# Changing an antibody Fv against a UspA domain-containing protein

The target is a UspA domain-containing protein from Roseobacteraceae.

Target sequence: MFKKIVVPIDMSHVDRLQKALRVAGNLAQTHDASICYVGVTTPMPSSVAHTPKEFEAKLAAFAEQEAGKYNIKTESHMIVSQDPAVQKDRELEKAISTLGADLVVMATHVPNATDYIWSGHGAHLAAHSDISVMLVRE

Starting Fv, with heavy (HC) and light (LC) chains each numbered sequentially: VH: QVQLKESGPGLVAPSQSLSITCTVSGFSLKNFHINWIRQPPGKGLEWLGMIESDGSLSYNSALKSRLSITKDNSKSQVFLKMNSLQTDDTARYYCARSFKLSSGRFVISYWGQGTLVTVSA VL: DIQMTQTTSSLSASLGDRVTISCRASHDVDGYLNWYQQKPDGTLKLLIYYASILNSGVPSRFSGSGSGTDYSLTISNLEQEDVATYFCQQIDELPLTFGGGTKLEIK

Structure prediction before any mutation:
């Protein structure tokens, strides 16, 4: 069954992604799979972090919290993108291949989050990739 | 809730070996890394080594020849062994859980209460 | 090995004070620096990781700053429960190394 799950994360909207996170955590626990949380940041300061290294540390701490919560193995992967609007799909596909993932679990339709960084990207990934994709409607 | 608890011999004679057990609860050793740290009375903290979730080992080079860290995932236990004890090995010994950053660095986030080991003739 | 130095071994301050504890690394640790609190009973907890990120559950009166070789921990509005010894730790390379500690007391 599935062994390596990727969960694309928007660190600015984590409180709005709880259903997708719970689904991924329970699947990983049930299948004895690991999760890699993938976040995208830019070199510029944001509400989440002032630098990419600060973003990396926060993403890793988030992954550890999820590991404790579901008693699963987790890791984190940061993507630093100069132009995420253009590069995000290619960077996610590259990360999936590099990480050896066999399932992607991601939120679709994030309530009250018009700037949700992964909006629409689940459909693109499912259409252009050979891996399993689960879209969780929040 | 995450808990770590050290159990050791209390008093040990010089030249003998120290064995300390760290028993964990609230998490699985197959998913987390465990560090050993000691603190001599009235002094600072010294990192001894680490066993990663996959069994990979790292030791403080100053003590490497005397240390052995092992674990048993099914018993939720990590073991520290130190040979050839001397009186300056008297310390409070801690086990601690860490998580790994994607850069490969480790952050110690949860500590045990520590157990005092006295090395005395 | 990276040497970590806390030149102030002991501090005494009043309730409500702002206290700063300094830490210096022997070479650039690139922000890979943590702060720990050790209570008088010997219990340790993580306060700050990566120089400035507040660990979950730690009061906001704690903050960390610094870069390169020079780092500091600041406690604003000092409270009685802050009586403890504070250690910095570099995590840039193995072996992980700690500062000598700064003991904080309320006068």
């Amino acid at each position: 069954m599935f062994k390596k799950i990727v969960v694309p994360i928007d660190m600015s909207h984590v409180d709005r992604l709880q259903k997708a996170l719970r689904v991924a955590g329970n699947l990983a626990q049930t299948h004895d799979a690991s999760i890699c949380y993938v976040g995208v940041t830019t070199p510029m300061p944001s509400s989440v972090a002032h630098t990419p290294k600060e973003f990396e540390a926060k993403l890793a701490a988030f992954a550890e919290q999820e590991a404790g919560k579901y008693n699963i193995k987790t890791e984190s992967h940061m993507i630093v993108s100069q132009d995420p609007a253009v590069q995000k799909d290619r960077e996610l596909e590259k990360a999936i291949s590099t990480l050896g993932a066999d399932l992607v679990v991601m939120a679709t339709h994030v309530p009250n989050a018009t700037d949700y960084i992964w909006s629409g990207h689940g459909a693109h990934l499912a259409a252009h990739s050979d891996i399993s994709v689960m879209l969780v409607r929040e | 809730q995450v808990q770590l608890k050290e159990s050791g011999p209390g008093l040990v004679a010089p030249s003998q070996s120290l064995s300390i057990t760290c028993t964990v609860s609230g998490f699985s050793l197959k998913n987390f890394h465990i560090n050993w740290i000691r603190q001599p009375p009235g002094k600072g903290l010294e990192w001894l080594g680490m066993i990663e979730s996959d069994g990979s080992l790292s030791y403080n080079s100053a003590l490497k020849s005397r240390l052995s860290i092992t674990k048993d995932n099914s018993k939720s236990q990590v073991f520290l062994k130190m040979n050839s004890l001397q009186t300056d090995d008297t310390a409070r010994y801690y086990c601690a859980r860490s998580f790994k950053l994607s850069s490969g660095r480790f952050v110690i986030s949860y500590w045990g209460q520590g157990t005092l080991v006295t090395v005395s003739a | 090995d990276i040497q970590m130095t806390q030149t102030t071994s002991s501090l005494s301050a009043s309730l409500g004070d702002r206290v700063t504890i300094s830490c210096r690394a022997s070479h650039d640790v690139d922000g890979y620096l943590n702060w720990y609190q050790q209570k008088p009973d010997g219990t340790l907890k993580l306060l700050i990781y990566y120089a400035s990120i507040l660990n979950s559950g730690v009061p906001s009166r704690f903050s960390g700053s610094g870069s390169g070789t020079d780092y500091s921990l600041t406690i604003s509005n000092l409270e009685q429960e802050d009586v403890a010894t504070y250690f910095c730790q570099q995590i840039d390379e193995l072996p992980l190394t700690f500062g000598g500690g700064t003991k904080l007391e309320i006068k």

All structures and effects on binding here are computed predictions, not measurements.

## Candidate 1: HC S28K

HC Ser28, in CDR-H1, hydrogen-bonds through its backbone to target Asn71. With lysine in its place, predicted binding is weaker than for the parent, here the starting design.

The lysine rests against target Asn71 without that bond, and HC Asn31 loses its bond to the backbone of target Lys73. The longer side chain may unsettle this loop.

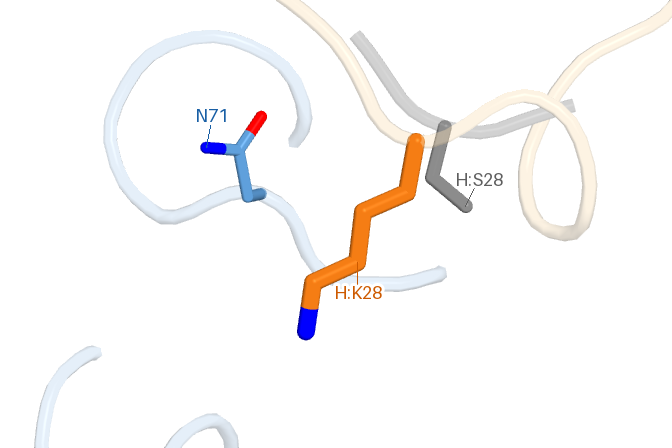
HC S28K beside target Asn71, with the old side chain gray, the new one orange and the target's residues blue. These views use one predicted model apiece and draw its polar contacts as dashes; the text counts only contacts that most of the models share.

## Candidate 2: HC S53D

HC Ser53, in CDR-H2, only grazes target Lys73. The computed verdict on the aspartate variant is a roughly equivalent binder, so the parent stays.

The aspartate forms a salt bridge with target Lys73, and HC Ser28 gains a hydrogen bond to target Asn71. The charge pair may only just repay the cost of shedding water.

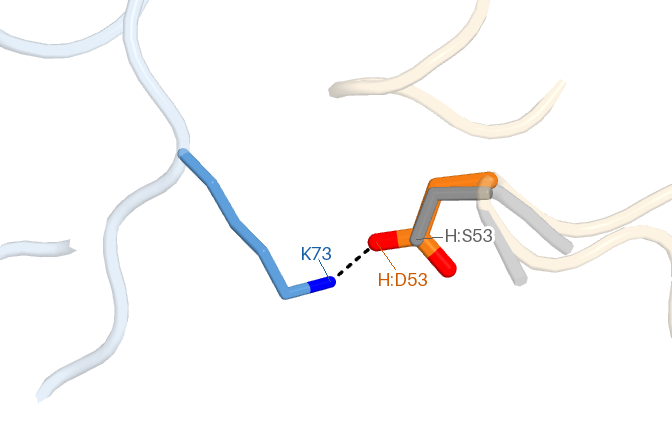
HC S53D with target Lys73.

## Candidate 3: HC S102H

HC Ser102, in CDR-H3, sits against target Glu56 and hydrogen-bonds to it. If it becomes histidine, the complex is expected to form less readily.

The histidine cannot be placed reliably. Its ring may be too bulky to approach the carboxylate as a small hydroxyl does.

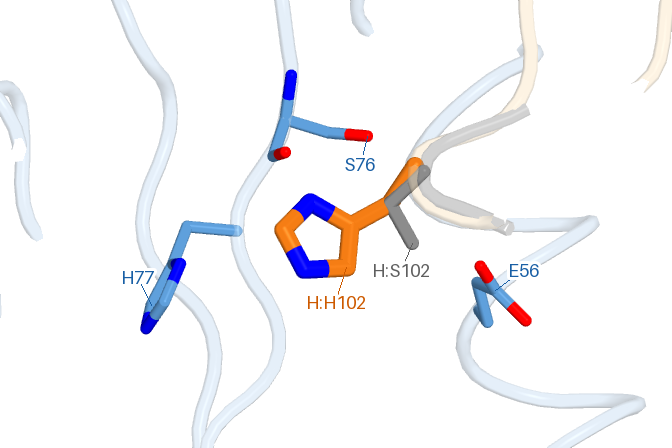
HC S102H with target Glu56, Ser76 and His77.

## Candidate 4: LC I53Q

LC Ile53, in CDR-L2, lies against target Glu54 and Lys58. Modelling suggests that glutamine leaves affinity far lower than before.

The new contacts are uncertain. These target residues carry methylene groups beneath their charged tips, which isoleucine probably covers better than a polar amide can.

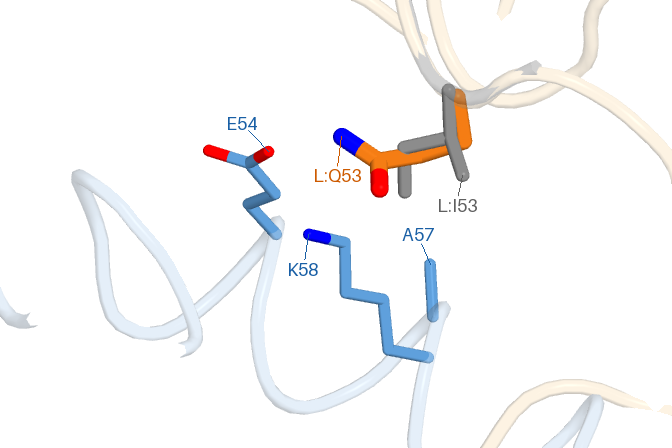
LC I53Q laid onto the parent's pose, with target Glu54, Ala57 and Lys58.

## Candidate 5: LC L94R

LC Leu94, in CDR-L3, makes no lasting contact with the target. Predicted affinity after the change to arginine stands above the parent's, and this candidate becomes the parent.

The arginine finds no steady partner on the target either. HC Ser28 gains a hydrogen bond to target Asn71, but that also happens in candidate 2 without benefit, so the contacts do not explain the gain.

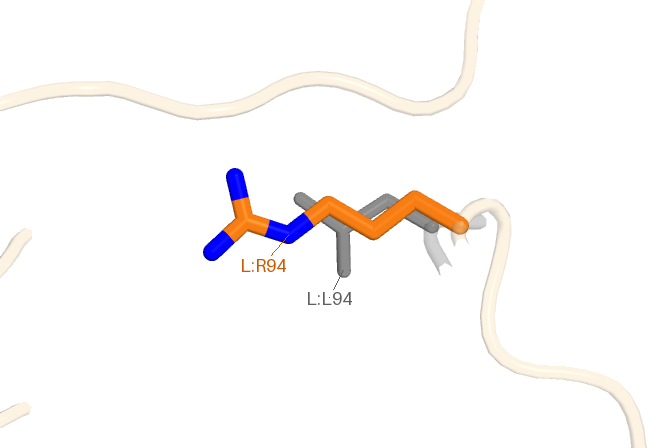
LC L94R, with no target residue near enough to draw.

## Candidate 6: HC F99N

HC Phe99, in CDR-H3, covers Ala60, Ala61 and Glu64 on a target helix. With asparagine there, modelled binding is much weaker than for the parent.

No dependable pose emerges for the asparagine. Alanines offer a low, nonpolar surface that a ring can lie across, and a short amide likely leaves it bare.

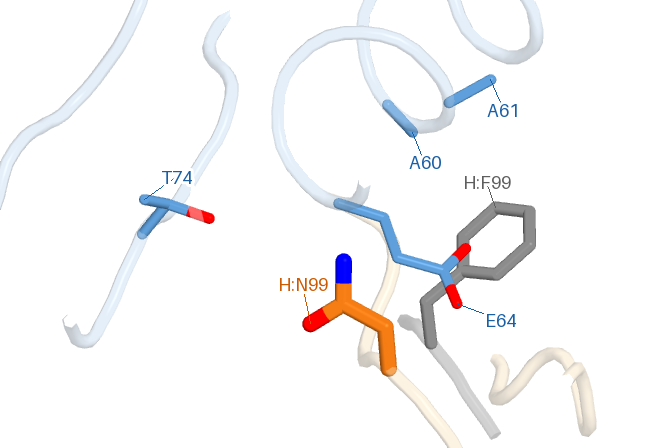
HC F99N with target Ala60, Ala61, Glu64 and Thr74.

## Candidate 7: HC F99D

Aspartate now replaces the same ring over target Ala60, Ala61 and Glu64. The prediction for this variant is a severely impaired binder.

Its placement is again unresolved. Repulsion from target Glu64 may contribute, but neutral asparagine also fares badly, so losing the ring is the simpler explanation.

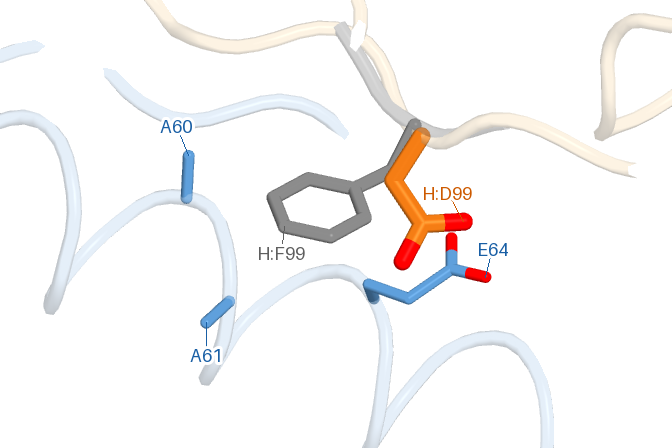
HC F99D laid onto the parent's pose, with target Ala60, Ala61 and Glu64.

## Candidate 8: HC F32G

HC Phe32, in CDR-H1, rests on target Glu64 and Ala67, further along the helix. If it is cut back to glycine, the complex is predicted to form far less readily.

The resulting geometry is unclear. Glycine removes the whole side chain and frees the backbone, so both packing and loop shape could suffer.

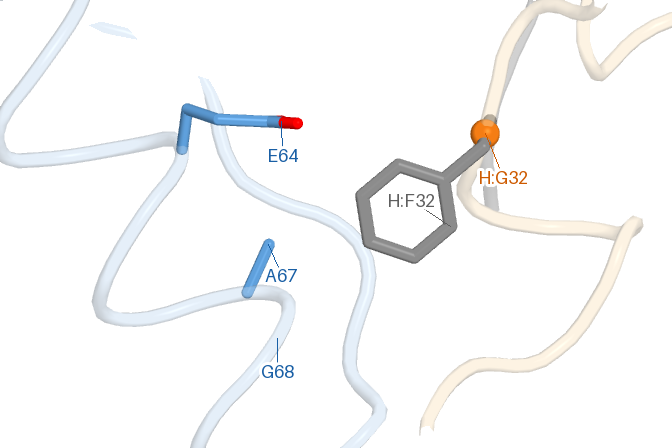
HC F32G with target Glu64, Ala67 and Gly68.

## Candidate 9: LC Y49A

LC Tyr49 is a framework residue that touches target Ala57 and Ala61. The model suggests that alanine leaves affinity much lower than before.

The alanine keeps no regular contact with the target. HC Leu101 now meets target Glu56 and LC Tyr32 meets target Lys53, but these additions apparently cannot replace the ring.

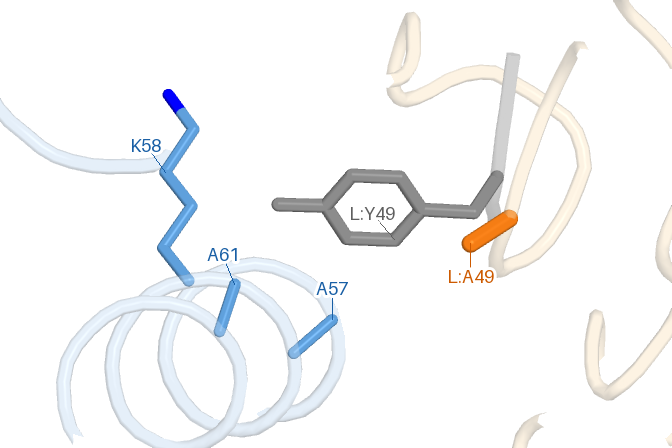
LC Y49A with target Ala57, Lys58 and Ala61.

## Candidate 10: HC S28K

This change returns on the parent carrying LC L94R, where HC Ser28 bonds to target Asn71 through both backbone and side chain. Computed affinity with lysine stands below the parent's.

The lysine keeps the backbone bond and leans on target Asn71, but the hydroxyl's bond is gone. Taken with candidate 1, this suggests that serine better supports the local hydrogen bonding.

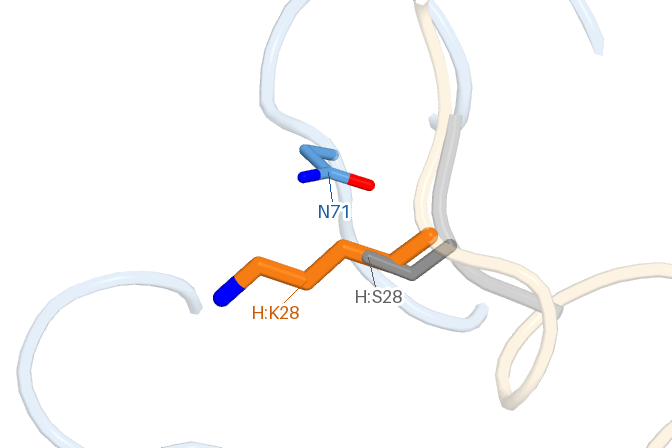
HC S28K with target Asn71.

## Candidate 11: HC L101D

HC Leu101, in CDR-H3, contacts target Ala57. With aspartate in place, binding is predicted to be far weaker than for the parent.

The model does not settle on a position for the aspartate. A carboxylate is probably a poor partner for an alanine methyl, especially with target Glu56 next door.

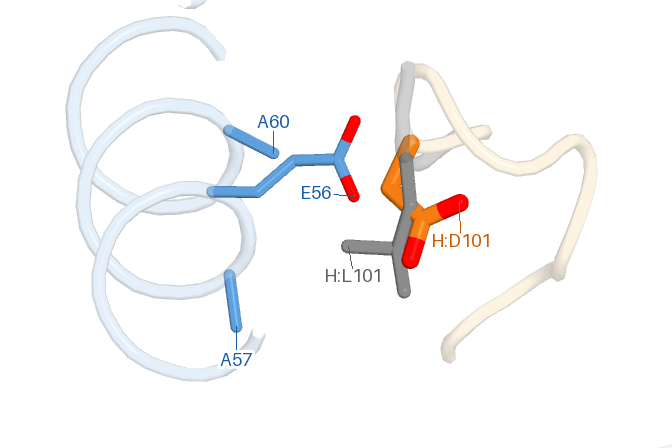
HC L101D with target Glu56, Ala57 and Ala60.

## Candidate 12: LC Y49W

Tryptophan replaces the framework tyrosine that lies over target Ala57 and Ala61. The computed verdict is a greatly impaired binder.

There is no trustworthy pose to inspect. Since alanine is also costly, the site seems to need a side chain near tyrosine's size and shape, and aromatic character alone appears insufficient.

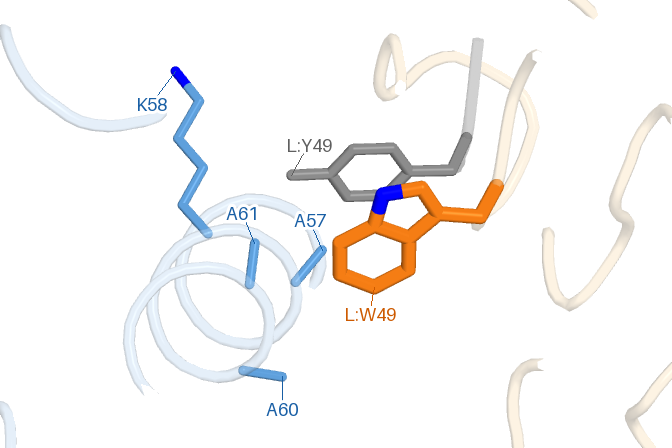
LC Y49W with target Ala57, Lys58, Ala60 and Ala61.

## Candidate 13: HC S102R

In this parent, HC Ser102 touches target Glu56 and bonds to it through backbone and hydroxyl. If it becomes arginine, the complex is expected to form much less readily.

A salt bridge looks plausible on paper, but the arginine has no well-defined placement. As with histidine, bulk may be the obstacle.

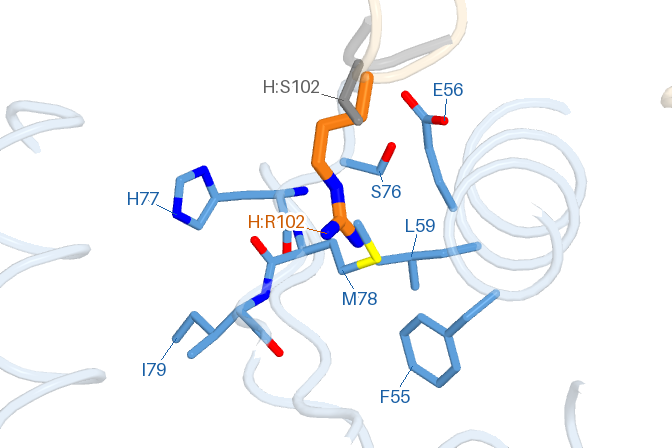
HC S102R laid onto the parent's pose, with target residues including Phe55, Glu56, Leu59 and His77.

## Candidate 14: HC F99Y

This change adds a hydroxyl to the ring covering target Ala60, Ala61 and Glu64. Modelling suggests that it leaves affinity higher than before, and it joins LC L94R in the parent.

Tyrosine covers the same residues, preserving the ring that asparagine and aspartate lack. LC Tyr32 gains contact with target Lys53, while HC Leu101 leaves target Ala57. The hydroxyl shows no bond to the target, so the benefit may come from subtle repacking.

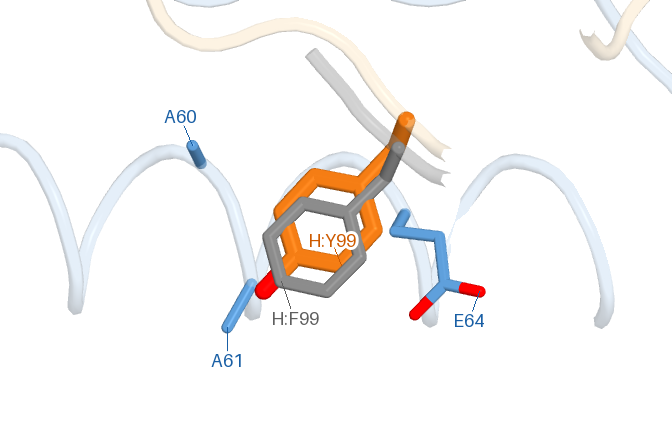
HC F99Y with target Ala60, Ala61 and Glu64.

## Candidate 15: HC L101I

HC Leu101 now lies against target Glu56. Predicted affinity after the change to isoleucine stands above the parent's, and the change is kept.

Isoleucine restores contact with target Ala57. Meanwhile, HC Ser102 and HC Ser103 lose hydrogen bonds to target Glu56, and HC Asn31 loses its bond to the backbone of target Lys73. Isoleucine stays nonpolar, unlike aspartate, and its branch near the backbone may fit well enough to outweigh those losses.

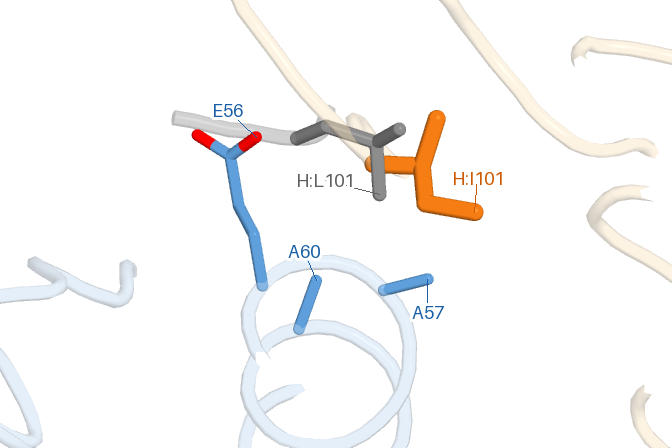
HC L101I with target Glu56, Ala57 and Ala60.

## The final design and what this target wants

The best design carries LC L94R + HC F99Y + HC L101I. It is predicted to bind far better than the start, with a confidently modelled interface.

Final sequence: VH: QVQLKESGPGLVAPSQSLSITCTVSGFSLKNFHINWIRQPPGKGLEWLGMIESDGSLSYNSALKSRLSITKDNSKSQVFLKMNSLQTDDTARYYCARSYKISSGRFVISYWGQGTLVTVSA VL: DIQMTQTTSSLSASLGDRVTISCRASHDVDGYLNWYQQKPDGTLKLLIYYASILNSGVPSRFSGSGSGTDYSLTISNLEQEDVATYFCQQIDERPLTFGGGTKLEIK

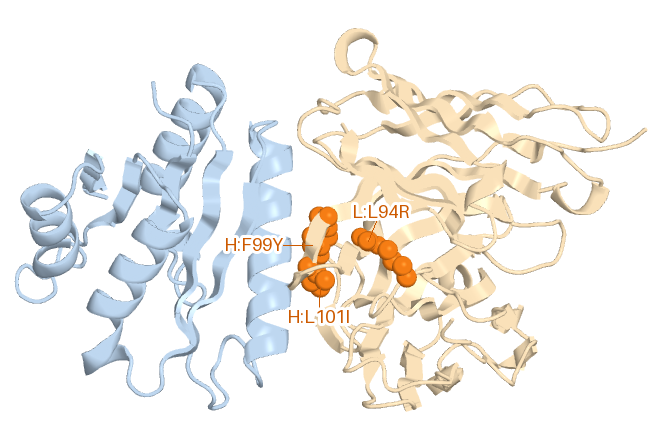
The whole final complex, with the target pale blue, the binder pale orange and the changed side chains as orange spheres.

The predictions favor nonpolar cover along the target helix around Ala57, Ala60, Ala61 and Ala67. That means aromatic rings at HC 32 and HC 99 (preferably tyrosine at the latter), tyrosine at LC 49, and isoleucine at HC 101 and LC 53. LC Tyr50, never varied, extends this surface.

Polar contacts surround it. Serine is favored over lysine at HC 28, and both it and HC Asn31 bond to target Asn71. Salt bridges join HC Lys30 to target Asp32, HC Arg97 to target Glu64 and LC Asp30 to target Lys53, though their worth is untested. Arginine is favored at LC 94 without steady target contact.

The predictions argue against small or polar replacements at the packing positions, tryptophan at LC 49, and bulky side chains at HC 102.